# A nanobody against an ABC transporter from a Porticoccaceae bacterium

Target sequence: MARYIIFGLLLSAATLSFSNEGDSNDPFEGFNRVFYELNFNILDPLLIKPVAVVYDGIAPKPLRVGLRNFFSNLDEIPNLANNILQGKLSAAGQNGGRFIINTTFGLAGFLDIAKSAGLYPAEKEDFGQTLAVWGVPEGPYLMLPFFGPSTLRDAPSNYVDSLLDPFNYNDSLSVRVAVKGVDLISLRADLLGIDDVMSGDEYLFVRDVYLQNREYVISDGVIEDDFDDLEDY

Starting nanobody: QVQLVESGGGLVQPGGSLRLSCAASGFTLDDYNNYWVRQAPGKGPEWLSHMSRGSSSTKYTDSVKGRFTISRDNAKNTLYLQMNSLKPDDTAVYYCVAEAYGYYKIFYWGQGTQVTVSS

The predicted pose of the binder on its target:
């Protein structure tokens, strides 16, 4: 109940915020800058990065690769669902085929057997992309604490996608937090040493690149590659 | 340290060809979506092409389809853009971009390489 109310309120605020909009899609810039500082200048350097450094130093490379494959295999579930909802049935078949093969023959996804057999991973599909295909406007830019760049359409869509994560149905809060933590830490560990700063205002750069790429992925650069990857004369 | 270094830009006559290279260090390109983006003087960025993570699947924007070819050599951890039939409108700074797949969804940009197409 409360999550649908929050989702609806956020969508309503986005539509109101667009009533006088020019080129700027950032009516919440003040709050977004605070959360940018939290994510990139407090949370990452004080918690996420230090834990990722320990993980990188302790975990052997086969384990790190296996965990990345495992979580990538779990992503096939929401990718499949969103491809169906977008009408991309060939891509959905690819997601389903990869999930079945890697879960059964790939030790629950730790080995990417499907890739070895020529069935390559597709680009991530999320519910925000599905809503965009259905005509829902993007809404204002949001910098989410703990989650990073998003929009009013995309932020609640992350919650909807999380309903397709089988670990969210585990009874133990500790298991749920640990699984998400391992996923986040393993992703961050692959990025150790990155200093992607631009001259000028880093906040505006991160925002503008996110919005431009999101538009490219959804509108102009979205590629129908289900036949190229699945065609086998 | 994580770096993306573009090279291969320069001055070329209309109809000519160039091959841009983007050498990555500190991370594996194949684990991320890789893009070529250009910015012409006085214009906004234009996202030209990408190669999907973990795949050889490629896509192109209409203005470069048929003329530009993206490829990736995973053994050398290098992204390429073969540019053929260059036009004066292709004059821009070309950037290599890697998209981090994860919660923060951030993009890592190279410094760019200048391509100038003129007589």
């Amino acid at each position: 109940m409360a999550r649908y109310i929050i989702f609806g309120l956020l969508l309503s605020a986005a539509t109101l915020s667009f009533s006088n909009e020019g080129d700027s899609n950032d009516p919440f810039e003040g709050f977004n800058r605070v959360f940018y500082e939290l994510n990139f200048n407090i949370l990452d350097p004080l918690l996420i990065k230090p834990v990722a450094v320990v993980y990188d130093g302790i975990a052997p490379k086969p384990l790190r690769v296996g965990l990345r494959n495992f979580f990538s295999n779990l992503d096939e579930i929401p990718n499949l669902a969103n491809n169906i909802l977008q009408g991309k049935l060939s891509a959905a078949g690819q997601n389903g085929g990869r999930f079945i093969i890697n879960t059964t023959f790939g030790l629950a996804g730790f080995l990417d057997i499907a890739k070895s057999a020529g069935l390559y991973p597709a680009e991530k599909e999320d519910f925000g992309q599905t809503l965009a295909v259905w005509g829902v406007p993007e809404g204002p830019y949001l910098m989410l604490p703990f989650f990073g760049p998003s929009t009013l359409r995309d932020a609640p869509s992350n919650y909807v996608d999380s309903l397709l994560d089988p670990f969210n149905y585990n009874d133990s809060l500790s298991v749920r937090v640990a699984v998400k933590g391992v996923d986040l830490i393993s992703l961050r560990a692959d990025l150790l040493g990155i200093d992607d700063v631009m001259s000028g205002d880093e906040y505006l750069f991160v925002r503008d690149v996110y919005l431009q790429n999101r538009e490219y992925v959804i509108s102009d650069g979205v590629i129908e590659d289900d036949f190229d990857d699945l065609e086998d004369y | 340290q994580v770096q993306l270094v573009e090279s291969g830009g320069g001055l070329v006559q209309p109809g000519g060809s160039l091959r841009l290279s983007c050498a990555a260090s500190g991370f594996t390109l194949d684990d991320y979506n890789n893009y070529w983006v250009r910015q012409a003087p006085g214009k906004g960025p234009e996202w030209l092409s990408h190669m999907s993570r973990g795949s050889s699947s490629t896509k192109y924007t209409d203005s470069v389809k048929g003329r530009f070819t993206i490829s990736r050599d995973n053994a050398k951890n290098t992204l390429y853009l073969q540019m053929n039939s260059l036009k004066p409108d292709d004059t821009a700074v070309y950037y290599c971009v890697a998209e981090a797949y994860g919660y923060y969804k951030i993009f890592y940009w190279g410094q760019g390489t200048q391509v100038t197409v003129s007589s």

The site on this ABC transporter protein was largely helical. It included a hydrophobic stretch from L184 to M198, a helical face running from F205 to Y216, and a polar loop around E123. The nanobody initially met these with its three CDR loops and several framework residues. Numbering is sequential along each chain and follows no antibody scheme.

All structures and effects on binding were computed, with none measured in an experiment. Each candidate was made by mutating the running best nanobody.

## The CDR loops across the site

Candidate 1 combined Y32F, G102W and Y103F. Binder Y32 had rested on target L191, G102 had grazed target L187, and Y103 had brushed target F147, D183 and L187. The set was predicted to be tolerated, with about the same standing, and the start remained the running best. In a shifted pose, F32 kept its contact, W102 and F103 reached target L184, and F103 also met target F146 and made a backbone hydrogen bond with G148. These extra contacts brought no evident net benefit.

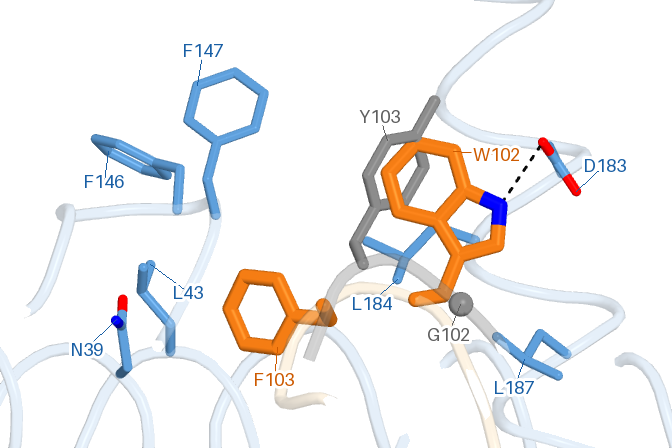
Y103F and G102W near target F146, F147, L184 and L187, with old side chains gray, new ones orange and target residues blue. These views use one predicted model apiece and draw its polar contacts as dashes; the text follows the consensus of the predictions, so the two can differ.

Candidate 2 carried Y32R, Y35Q and R53Y. Binder Y32 and Y35 had lain against target L191 and Y216, respectively, while R53 had skimmed target S72, P121 and A122. The calculation strongly disfavored it, and it was dropped. No reliable pose emerged, so the cause was uncertain, although trading two packed rings for flexible polar side chains may have contributed.

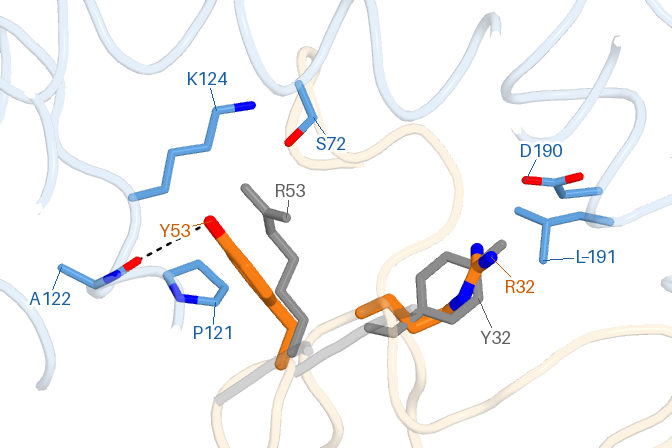
R53Y and Y32R with target S72, P121, A122 and L191.

Candidate 3 paired S52Y with Y103F. Binder S52 had only just reached target E123, and Y103 had sat loosely by target F147, D183 and L187. The modelled interface improved, and both mutations were kept. The pose moved, placing Y52 against target E123 and F103 against target F147, while binder K59 and K105 gained hydrogen bonds to target Y216 and N213. The tyrosine probably covered surface beyond serine's reach, though neither mutation was tested alone.

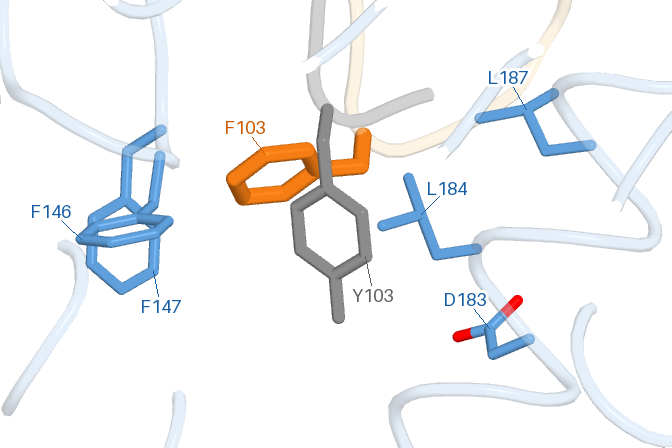
Y103F beside target F146, F147 and L184.

## CDR3 and the hydrophobic surface

Candidate 4 introduced A100L, G102W and I106L. Binder A100 and I106 had both contacted target L191, and G102 had grazed target K124 and L187. It came out ahead in the prediction and became the running best. After a shift in pose, L100 touched target L191 and I194, W102 lay on target L187, R188 and L191, and L106 reached target F40 and M198. Greater nonpolar burial plausibly outweighed the loss of the recently gained hydrogen bonds.

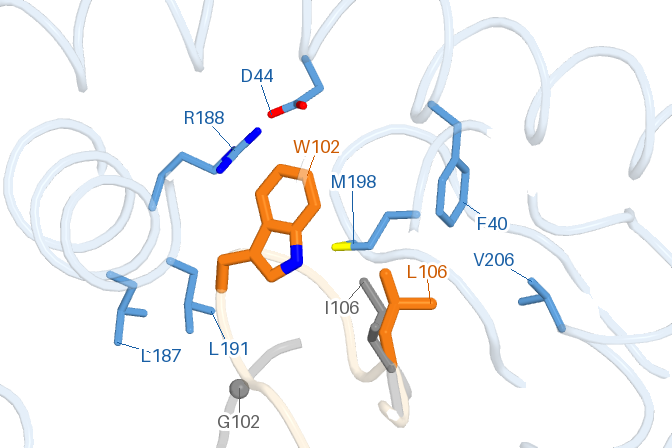
G102W and I106L near target F40, L187, L191 and M198, with the old binder laid onto the new pose.

Candidate 5 comprised Y35V, G54D and Y108R. Binder Y35 had hydrogen-bonded to target N213 and leaned on Y216, G54 had skirted target K115, Y120 and P121, and Y108 had covered target V197. These mutations were predicted to be severely damaging and were discarded. The binder could not be placed with confidence. Valine lacks tyrosine's reach and hydroxyl, and arginine seemed a poor partner for a nonpolar patch, but both explanations were conjecture.

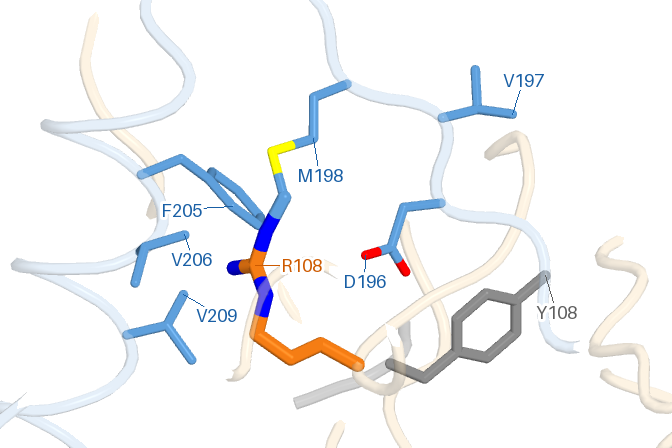
Y108R near target D196, V197 and F205.

Candidate 6 made the mutations Y104L and K105G. Binder Y104 had contacted target N39, F40 and F147 through P149, while K105 had sat near the similarly charged target R214. The calculation favored the pair, which was carried forward. In the adjusted pose, L104 retained target N39 and F40, G105 lightly touched target P149 and V206, and binder Y101 gained a hydrogen bond to target D44. Relief of charge repulsion, an easier fit for leucine, or both could have helped.

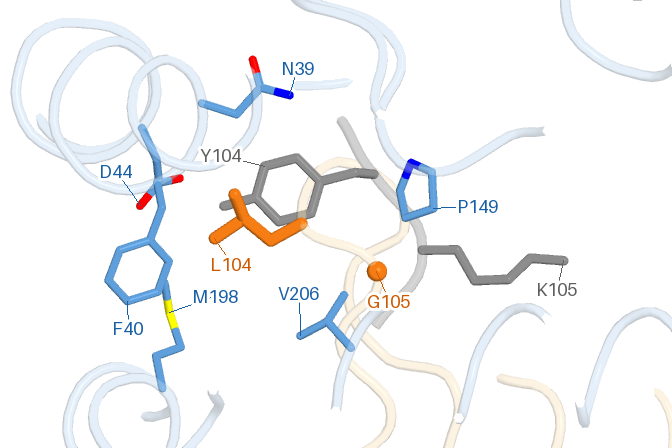
Y104L and K105G with target N39, F40, D44 and P149, the old binder overlaid on the new pose.

## CDR2 and the flanks of CDR3

Candidate 7 joined S55H to L104F. Binder S55 had rested on target P121 and hydrogen-bonded to its backbone, and L104 had touched target N39 and F40. The modelled interface deteriorated sharply, so the running best stood. H55 moved onto target Y120 without that bond, F104 kept leucine's partners, and binder Y52, Y101 and W102 lost some packing. The bulkier rings may have unsettled their neighbors.

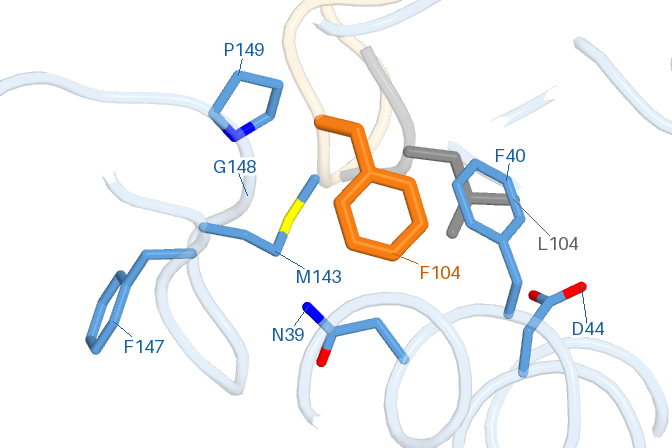
L104F among target N39, F40, D44 and F147.

Candidate 8 contained S55R, S56R and Y101L. Binder S55 had bonded to target P121, and S56 had brushed target Y120. Y101 had hydrogen-bonded to target D44 while lying against L187, R188 and L191. By the model, this candidate was much less likely to bind, and it was set aside. The pose shifted, with R55 preserving the backbone bond and R56 reaching target E231, but L101 held only target L187 and L191. Losing tyrosine's polar link was one plausible cost.

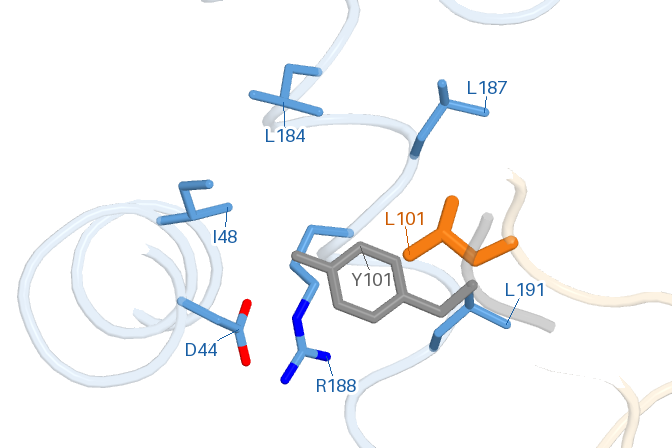
Y101L with target D44, L187, R188 and L191.

Candidate 9 exchanged aromatics through F107Y and Y108F. Binder F107 had sat on target V209 and N213, and Y108 on target V197. It came out behind in the prediction and was not kept. Both rings retained their partners, and Y107 even added a hydrogen bond to target N213, so the contacts did not explain the result.

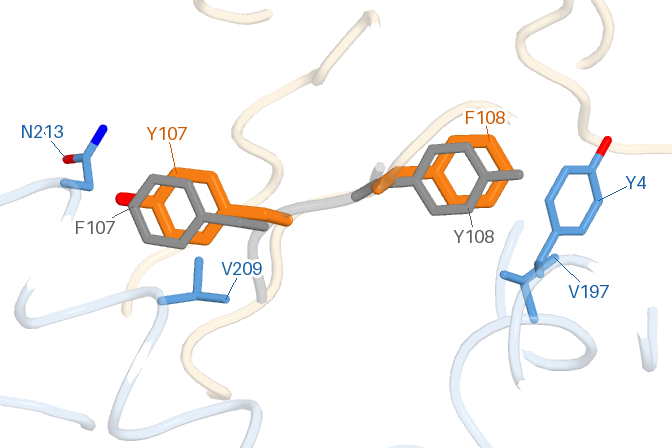
F107Y and Y108F beside target V197, V209 and N213.

Candidate 10 brought together Y32F, R53K and S56N. Binder Y32 had contacted target L187 and L191, while R53 and S56 had made glancing contact with target D75 and Y120, respectively. The combination was predicted to be advantageous and became the running best. F32 stayed on target L191, K53 had no stable partner, and N56 settled against target Y120. Target I194 passed from binder L100 to Y101. Closer CDR2 packing may have helped, but the individual effects were unresolved.

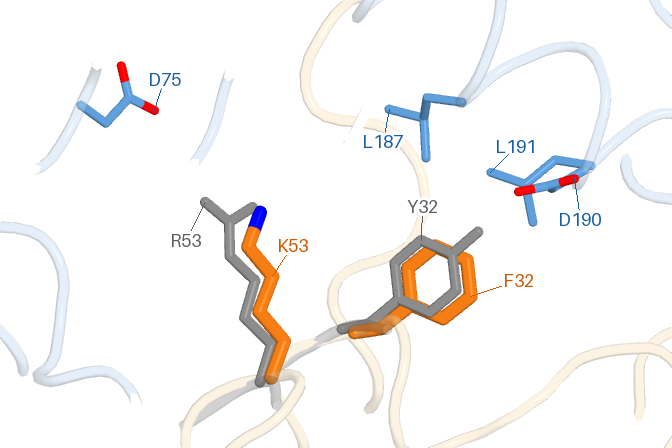
Y32F and R53K near target D75, L187 and L191.

## The CDR3 tip and supporting positions

Candidate 11 carried Y35L, Y52L and L104M. Binder Y35 had engaged target N213 and Y216, Y52 had spanned target A122 through K124, and L104 had nestled among target N39, F40, D44 and M198. It fell far behind in the prediction and was dropped. There was no trustworthy pose to inspect, although leucine could not have reproduced the hydrogen bond made by binder Y35.

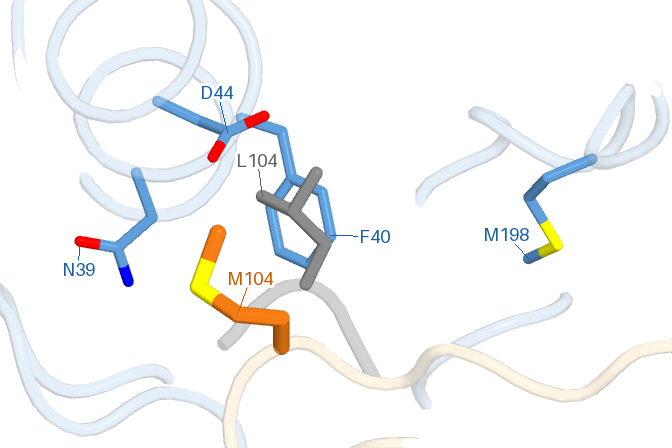
L104M with target N39, F40, D44 and M198.

Candidate 12 combined T58I, F103R and L104F. Binder T58 had lacked a stable partner, F103 had contacted target N39, L43, I48, F146 and L184, and L104 had touched target N39, F40, D44 and M198. The calculation disfavored it, leaving the running best unchanged. In a shifted pose, I58 stayed free, R103 met target F147 and L184 and formed a backbone bond with G148, and F104 retained only target N39 and D44. The salt bridge from binder D30 to target K115 disappeared. Arginine probably suited phenylalanine's mostly nonpolar surroundings poorly.

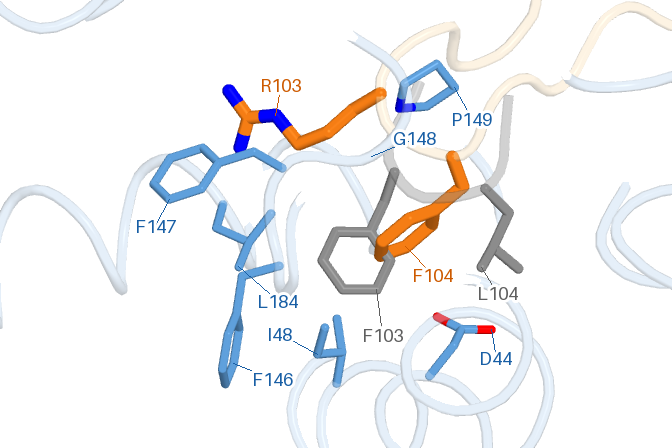
F103R and L104F near target D44, I48, F147 and L184.

Candidate 13 paired Y35P with F103I. Binder Y35 had held target N213 and Y216, and F103 had occupied the cluster around target L43, I48 and F146. The pair was predicted to be highly damaging and was rejected. The pose changed, P35 made no lasting contact, I103 touched only target F147, and binder P45 and W47 lost interactions with target Q212. Proline may have disturbed the supporting strand as well as removing the ring.

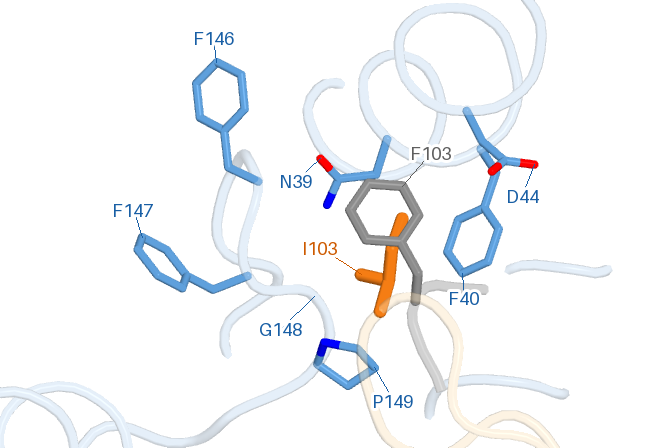
F103I beside target N39, F146 and F147.

Candidate 14 introduced S57R and L104G. Binder S57 had grazed target P121, E123 and Y233, while L104 had filled the space by target N39, F40, D44 and M198. The modelled interface deteriorated, and neither mutation was retained. With the binder repositioned, R57 hydrogen-bonded to target Q94 and lay on Y120 and A122, but G104 only skimmed the target. Binder W102 replaced Y101 in bonding to target D44. The new contacts apparently did not make up for the lost packing.

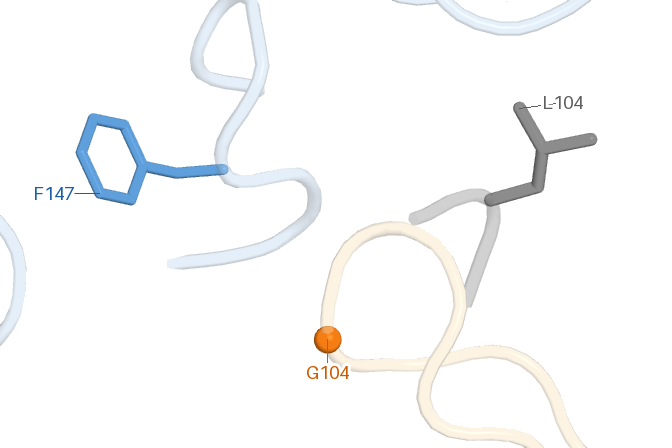
L104G and target F147, with the old binder superposed on the new pose.

Candidate 15 consisted of W102G and F103G. Binder W102 had covered target F147, L184 and L187, and F103 the adjoining cluster around target I48. The model rated it less likely to bind, and it was not adopted. The pose shifted, leaving G102 faintly touching target Y210 and G103 near target F147 through P149. Reduced burial and a more flexible loop were likely causes.

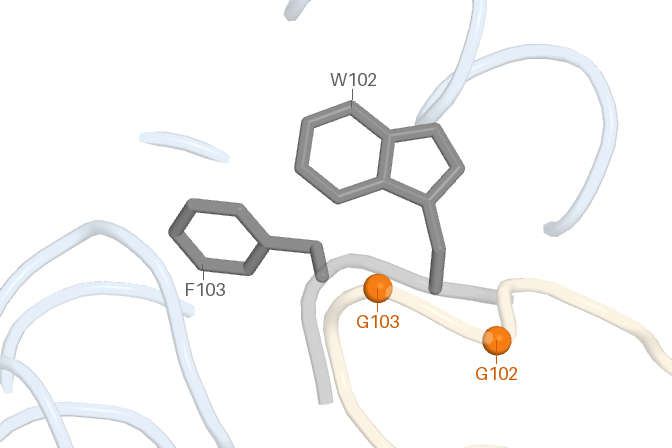
F103G and W102G, with the old binder laid onto the new pose and no target residue close enough to draw.

Candidate 16 comprised N56W, T58Y and F103S. Binder N56 had rested on target Y120, T58 had been unengaged, and F103 had contacted target N39, L43, I48, F146 and L184. It was heavily disfavored by the calculation and discarded. In the altered pose, W56 had no stable partner, Y58 met target D226, and S103 made only a backbone hydrogen bond with target G148. Binder G54 and K59 also lost backbone bonds to the target, suggesting costs in both loops.

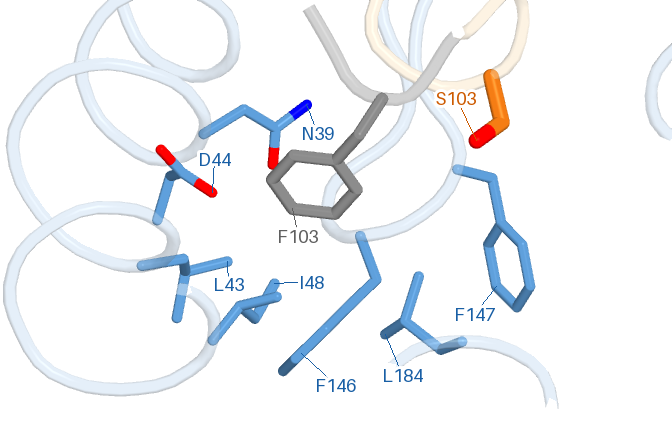
F103S among target N39, L43, I48, F146 and L184.

## The whole interface

Candidate 10 was the overall best, with a confidently modelled interface that came out far ahead of the start in the prediction. It carried Y32F, S52Y, R53K, S56N, A100L, G102W, Y103F, Y104L, K105G and I106L.

Final nanobody: QVQLVESGGGLVQPGGSLRLSCAASGFTLDDFNNYWVRQAPGKGPEWLSHMYKGSNSTKYTDSVKGRFTISRDNAKNTLYLQMNSLKPDDTAVYYCVAELYWFLGLFYWGQGTQVTVSS

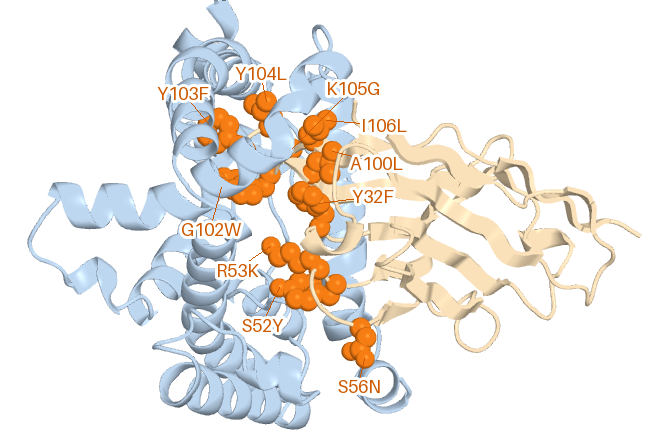
The final complex, with the target pale blue, the binder pale orange and side chains that differ from the start as orange spheres.

The predictions favored a largely hydrophobic CDR3, although mutations always came in groups, so each positional preference remained an inference. Binder W102 and F103 supplied large rings for the target surface around I48, F146, F147 and L184. Leucines at binder positions 100, 104 and 106 covered target L191, F40 and I194, while binder Y101 combined packing with a hydrogen bond to target D44.

Along the target helix from F205 to Y216, the favored binder kept aromatic Y35, W47, F107 and W109, and every candidate that replaced Y35 fell far behind in the prediction. At the target loop from Y120 to K124, it used a ring at binder position 52 and compact polar residues at 55 and 56. The predictions argued for avoiding loss of binder Y35 or Y101, charged or smaller residues at 103, phenylalanine or glycine at 104, bulk at 55, and possibly a positive charge at 105 beside target R214.